# Side-chain replacements in a minibinder against a Fusobacterium acetyltransferase

The target was spermine/spermidine acetyltransferase from Fusobacterium.

Target sequence: MSESNQVITLREINEDNYDECIKLEVNEEQSAFVASNIYSIAQAYIYRETVKLFGIYAEEMLIGFVMLNMEKDKDEYWICRFMIDRNYQKRGYGKKAMKEIIDFFRKEKIRKINLSFEPENILAMKLYSACGFKETGEMDEDGEIIMEMRI

Starting binder sequence: MSVKERLYDAVALYLRDPAAFARELRAAQPGLSEEAVRRVIDEIKRSARRLLDDPEFERRFRGRR

A model of the two together, with the target as the first chain:
């Protein structure tokens, strides 16, 4: 795993980065596992009471995108969508970005984070395990593996 | 509110008062251009149409991926 001295930050979607966020793409092999960013932006509007979107930056470079669902009334917190652009993959950015997302939840005093992914997505399994997520033993109704992390 | 109600309400608002839709969208996602607003409503319309064709779509729209 290569290391980077670059600072990773999460920034809200706005007029300055919206078009760049939409243009982010995963590798073609991964495209079946990750919804488009425009679809995620539409979801965020529909569920705007609980959904948060961020661009992921390495210094001033937009490298990825994340969608969170924070349902405080149900005490349910999910990383619903997470992607690193294909041009920035395999540089350790995925793990660093996940650490920033986990820190965001920790600052919000949240104690458990959930996510899910298709069993065929081996790269996601490896990344989330390396970040400290553990399988719950459950799958969701679509057959995705559910992982959680206590923080 | 259900996924269906939310999607159809958004489409109905856009058809009735596009400026109000844009203001509401920008309250949630500030600074979106006119083009970005159009792309979001187009995606909402596509999702609303999928509810007619796919009984599992509501669950998947609310899913965690």
């Amino acid at each position: 795993m290569s290391e980077s001295n670059q600072v990773i930050t999460l920034r809200e979607i706005n007029e300055d980065n919206y078009d760049e966020c939409i243009k982010l793409e995963v590798n073609e092999e991964q495209s079946a596992f990750v919804a488009s960013n425009i679809y995620s932006i539409a979801q965020a509007y529909i569920y705007r009471e609980t959904v948060k979107l961020f661009g992921i930056y390495a210094e001033e470079m937009l490298i990825g995108f994340v969608m969170l669902n924070m349902e405080k009334d149900k005490d349910e917190y999910w990383i619903c969508r997470f992607m690193i652009d294909r041009n920035y993959q395999k540089r350790g950015y995925g793990k660093k970005a996940m650490k920033e997302i986990i820190d965001f939840f920790r600052k919000e005093k949240i104690r458990k984070i959930n996510l899910s992914f298709e069993p065929e997505n081996i790269l996601a399994m490896k990344l989330y395990s390396a970040c400290g997520f553990k399988e719950t033993g459950e799958m969701d109704e679509d057959g995705e593996i559910i992982m959680e992390m206590r923080i | 509110m259900s996924v269906k109600e939310r999607l159809y309400d958004a489409v109905a608002l856009y058809l009735r008062d596009p400026a109000a839709f844009a203001r509401e969208l920008r309250a949630a996602q500030p600074g979106l251009s006119e083009e970005a607003v159009r792309r979001v409503i187009d995606e909402i319309k596509r999702s609303a149409r999928r509810l007619l064709d796919d009984p599992e779509f509501e669950r998947r729209f609310r899913g965690r991926r």

All structures and binding effects described here were computed, not measured.

## Round 1: E24D, E43H, F57Y

Together, E24D, E43H and F57Y were predicted to destabilize the complex. In the starting binder, E24 in helix 2 hydrogen-bonded to target Y45 and formed a salt bridge with target R48. E43 in helix 3 lay against target I38, Y39 and A42, while F57 in helix 4 grazed that same tyrosine. The variant could not be placed reliably, and no single replacement could be blamed. The starting design remained the parent.

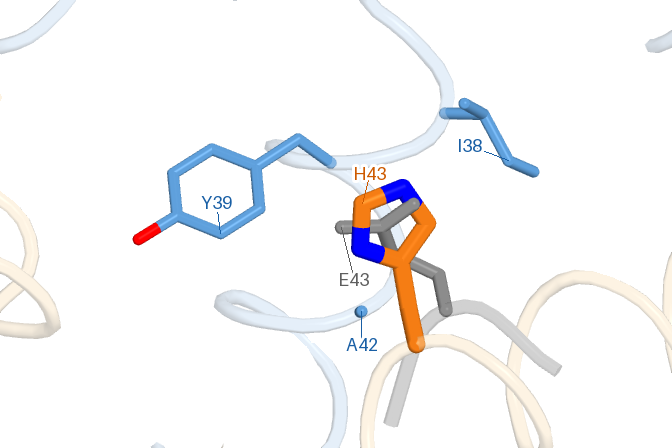
E43H, with the old side chain in gray, the new one in orange, and target I38, Y39 and A42 in blue. These views use one predicted model apiece and draw its polar contacts as dashes; the text counts only contacts that most of the models share.

## Round 2: A36R

A36R alone was also predicted to destabilize the complex and was dropped. This helix 3 alanine had rested against target Y18 and hydrogen-bonded to it through its backbone. Arginine may have been too bulky for so close an approach, although no dependable model of its contacts emerged.

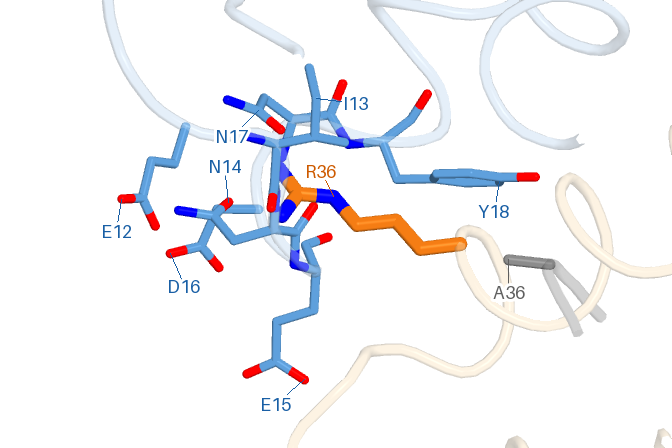
A36R laid onto the parent's pose, beside target residues E12 through Y18.

## Round 3: L32I

L32I was predicted to stabilize the complex, and this variant became the parent. In the loop between binder helices 2 and 3, both leucine and isoleucine touched target Y18. Isoleucine branches closer to the backbone and may have suited the loop better while preserving the hydrophobic contact. Elsewhere, binder R62 no longer sat near the like-charged target K74, which may also have helped.

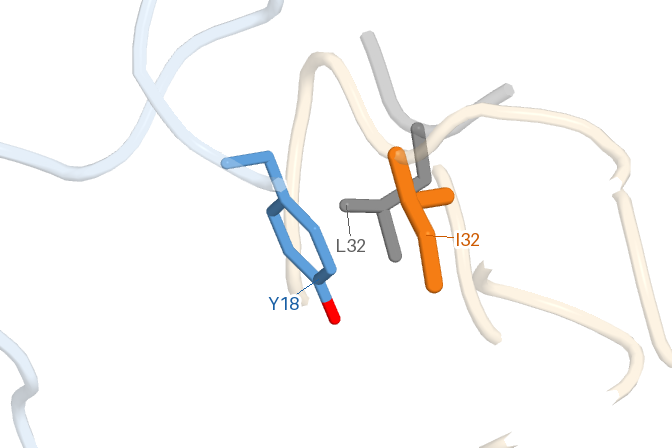
L32I next to target Y18.

## Round 4: L7F, F21R, R60I

Combining L7F, F21R and R60I gave a large predicted destabilization, so the parent stood. Binder L7 in helix 1 had contacted target I46, and F21 in helix 2 had leaned on target Y45. R60 in helix 4 only skimmed target Y39, Q43 and D142. Putting a charge into a hydrophobic contact was one plausible cost, but the variant's placement was uncertain and the effects were inseparable.

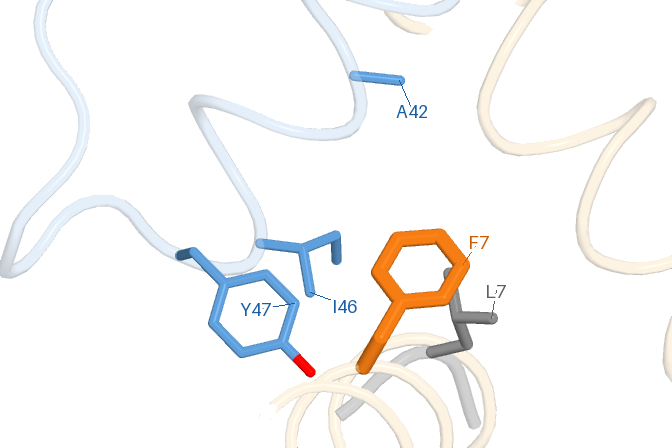
L7F overlaid on the parent's pose, with target A42, I46 and Y47.

## Round 5: G31V, I44M, R60Q

G31V, I44M and R60Q were predicted to destabilize the complex severely, and none was kept. Binder I44 in helix 3 had nestled against target Y45 and I46. Loop residue G31 just brushed target N14 and E15, and binder R60 was similarly peripheral. Valine could have strained the loop, or flexible methionine could have fitted less snugly, but there was no trustworthy structure to decide between them.

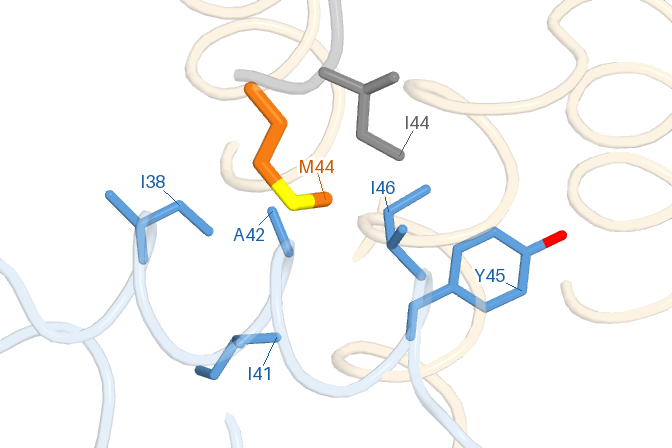
I44M laid onto the parent's pose, near target I38, I41, A42, Y45 and I46.

## Round 6: F21L

By itself, F21L was predicted to destabilize the complex strongly. The parent's phenylalanine met target Y45, whereas the leucine variant found no clear binding arrangement. Since leucine is also hydrophobic, the ring's size or flat shape probably mattered. F21 stayed.

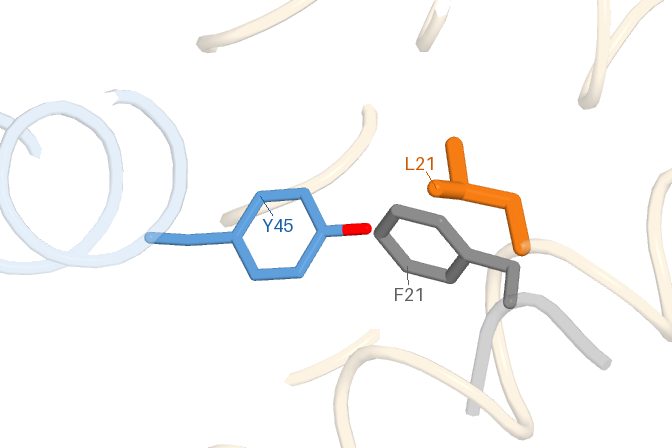
F21L beside target Y45.

## Round 7: F21Y, E56I, F61Y

The prediction for F21Y, E56I and F61Y was a much less stable complex, and the set was discarded. In binder helix 4, E56 had no consistent target contact, but F61 sat among target Y39, Q43, I46 and Y47, with a backbone hydrogen bond to Q43. An added hydroxyl there, or on binder F21, might have been buried without a partner. The modelling was too uncertain to confirm this.

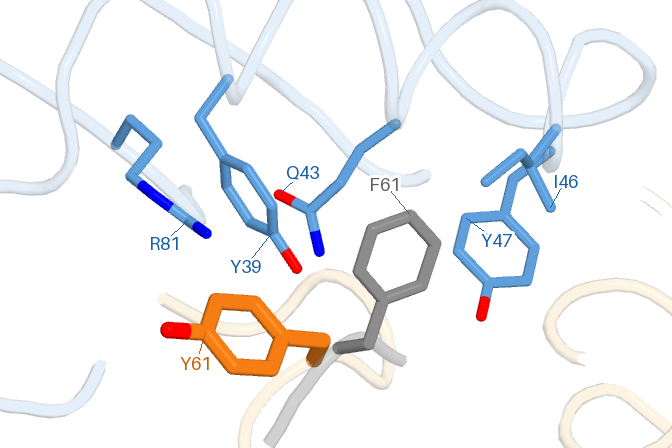
F61Y among target Y39, Q43, I46, Y47 and R81.

## Round 8: E43R

E43R was predicted to destabilize the complex greatly, so glutamate was retained. It had lain along target I38, Y39 and A42 without a salt bridge, and arginine's contacts could not be established. The contacts therefore did not explain a charge preference, though the longer side chain may have crowded the target helix.

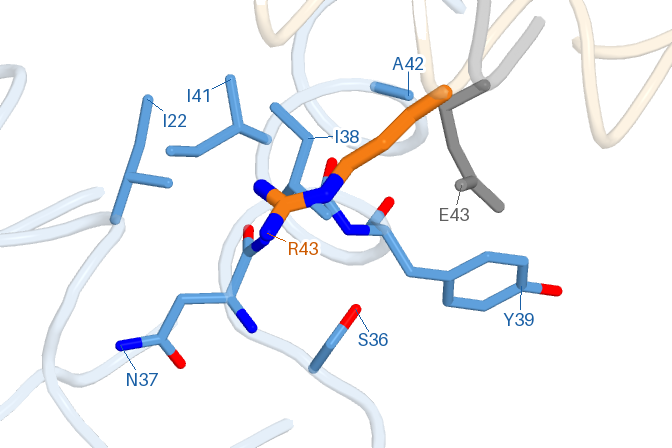
E43R superimposed on the parent's pose, with target residues including I38, Y39 and A42.

## Round 9: A36R

Tried again on the parent carrying I32, A36R was now predicted to destabilize the complex sharply and was again rejected. Binder A36 still adjoined target Y18, and the arginine variant again lacked a credible placement. The repeat supported the inference that space here was limited.

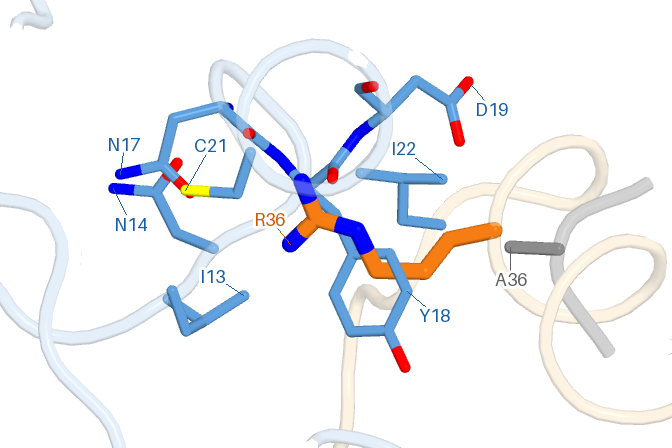
A36R laid onto the parent's pose, with target residues including Y18, D19 and I22.

## Round 10: R6F

A large predicted destabilization followed R6F, leaving the parent unchanged. From helix 1, R6 had formed a salt bridge with target E49, hydrogen-bonded to the backbone of target I46, and stretched across I46 and Y47. The variant's geometry was unresolved, but a phenylalanine side chain can supply neither polar interaction, which likely accounted for the loss.

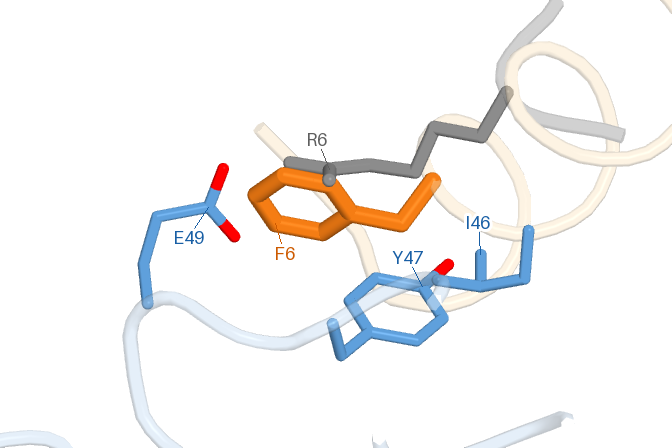
R6F overlaid on the parent's pose, beside target I46, Y47 and E49.

## Round 11: G31A

G31A was predicted to destabilize the complex substantially and was not kept. The glycine's faint contact with target N14 and E15 did not explain so large an effect, and alanine gave no reliable arrangement to inspect. Glycine can adopt backbone angles that other residues resist, so the binder loop may have needed it to turn.

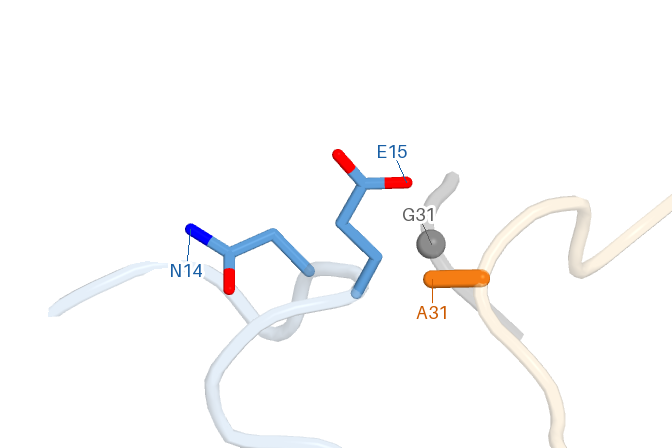
G31A near target N14 and E15.

## Round 12: R6E, E24F, Q29L

With R6E, E24F and Q29L, the complex was predicted to be heavily destabilized, and the parent was retained. Binder R6 and E24 had formed salt bridges with target E49 and R48, respectively. Loop residue Q29 had hydrogen-bonded to target Y18 and the backbone of target I41. The new side chains could not reproduce those interactions, and E6 might have repelled target E49. Their contacts and individual contributions remained unknown.

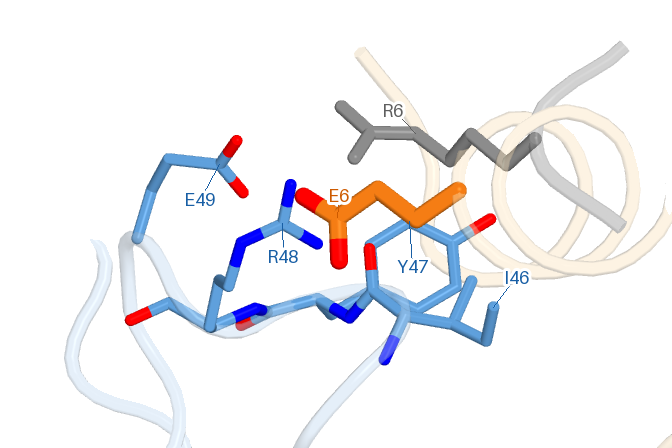
R6E laid onto the parent's pose, with target I46, Y47, R48 and E49.

## Round 13: R6E, I32N, G63L

R6E, I32N and G63L were jointly predicted to destabilize the complex severely, and the variant was set aside. The binder again lost its positive partner for target E49, while polar asparagine replaced its hydrophobic contact with target Y18. G63, in the binder's C-terminal tail, had only grazed target Q43, M67 and C80. No convincing bound structure emerged, and the loss could not be assigned to one replacement.

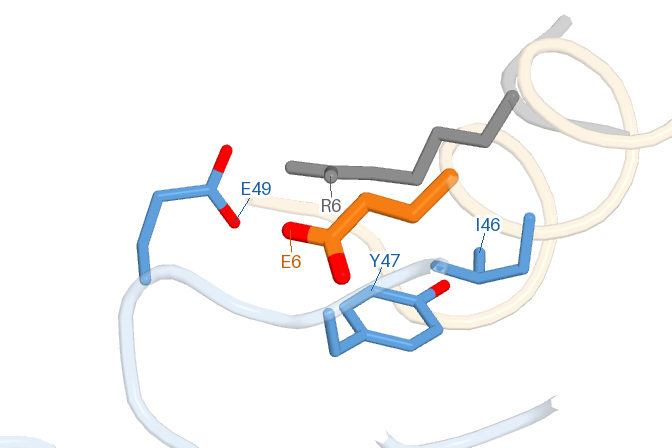
R6E superimposed on the parent's pose, near target I46, Y47 and E49.

## Round 14: V3L, A10V, F57Y

The combination of V3L, A10V and F57Y was predicted to destabilize the complex strongly and went no further. In binder helix 1, V3 had lightly touched target Y47, and A10 had just reached target Y45 and I46. Binder F57 rested on target Y39. Every replacement added bulk, so crowding was possible, but the variant's position was too uncertain to show it.

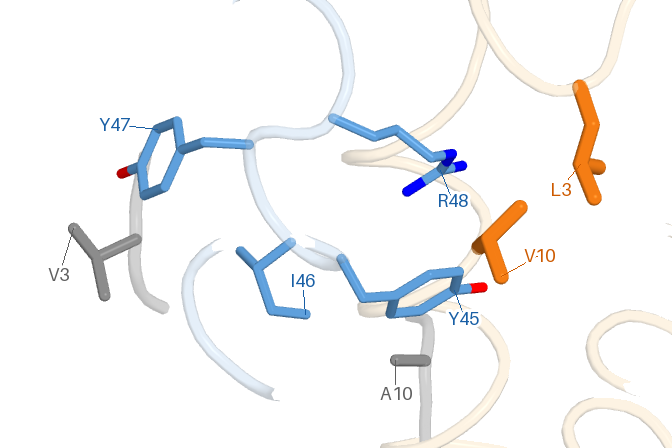
A10V and V3L laid onto the parent's pose, alongside target Y45 through R48.

## Round 15: G63L

On its own, G63L was predicted to stabilize the complex greatly, and it joined I32 in the new parent. Where glycine had made only glancing contact, leucine settled against target Q43, Y47, M67 and C80, and its backbone hydrogen-bonded to target Y47 and N69. It apparently filled a partly hydrophobic space and anchored the tail. This suggested that the loss in round 13 arose from R6E, I32N or both.

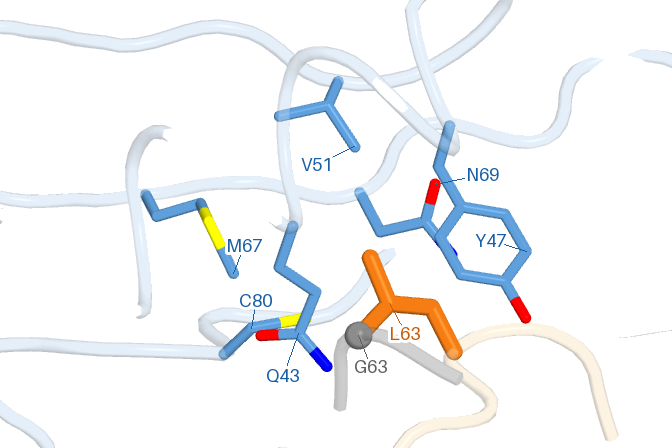
G63L among target Q43, Y47, V51, M67, N69 and C80.

## Round 16: E24N, A28L, Q29L

E24N, A28L and Q29L together were predicted to stabilize the complex, and all were carried forward. Binder N24 gave up the salt bridge to target R48 but still touched it, and kept the hydrogen bond and contact with target Y45. Also in helix 2, A28 had contacted target R48, whereas L28 reached target A44 and L53. Binder L29 lost glutamine's hydrogen bonds, stayed against target Y18 and added target I13.

Elsewhere, binder P30 gained a backbone hydrogen bond with target E15, binder A10 engaged target Y45, and binder V40 shifted from target A42 to I41. Binder S33 lost a hydrogen bond to target D19, and binder R39 lost contact with target I38. Broader hydrophobic contact plausibly outweighed the polar losses, though no replacement could be credited alone. Q29L had also appeared in round 12, so a losing combination did not rule out each of its members.

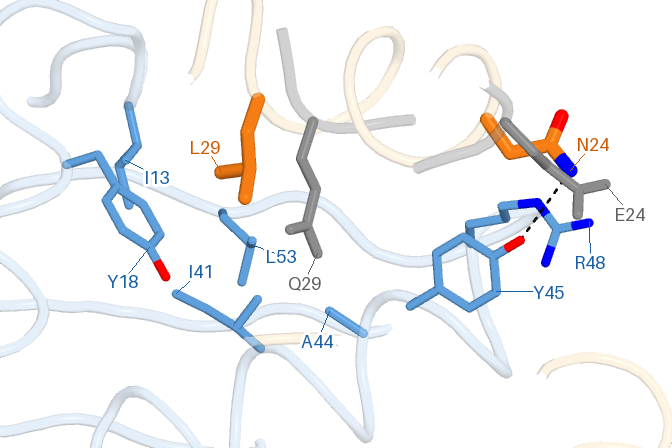
Q29L and E24N, with target I13, Y18, I41, A44, Y45, R48 and L53.

## The final design and what the predictions favored

The best design carried E24N, A28L, Q29L, L32I and G63L. It was predicted to form a far more stable complex than the starting binder, with a confidently modelled interface.

Final binder sequence: MSVKERLYDAVALYLRDPAAFARNLRALLPGISEEAVRRVIDEIKRSARRLLDDPEFERRFRLRR

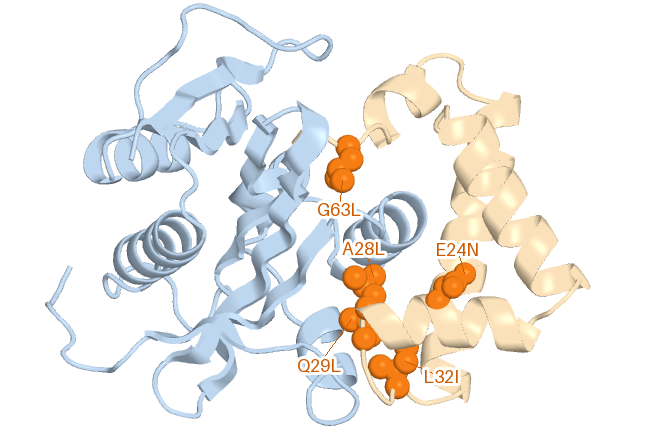
The final complex, with the target in pale blue, the binder in pale orange and the side chains that differ from the start as orange spheres.

The predictions favored hydrophobic coverage of the target helix spanning I38 to Y47, supplied by binder L7, F21, L25, V40, I44, F57 and F61. Around target Y18, they favored isoleucine at binder position 32 and a small alanine at 36. Leucines at 28 and 29 extended the coverage as part of a set with N24, which preserved the hydrogen bond to target Y45. The clearest single gain came from leucine at binder position 63, beside target Y47 and C80.

The predictions also favored keeping binder R6 opposite target E49, glycine at 31 and glutamate at 43. The individually disfavored choices were phenylalanine at 6, leucine at 21, alanine at 31 and arginine at 36 or 43. Tyrosines at 21, 57 and 61 appeared only in losing combinations, so the case for avoiding them was weaker.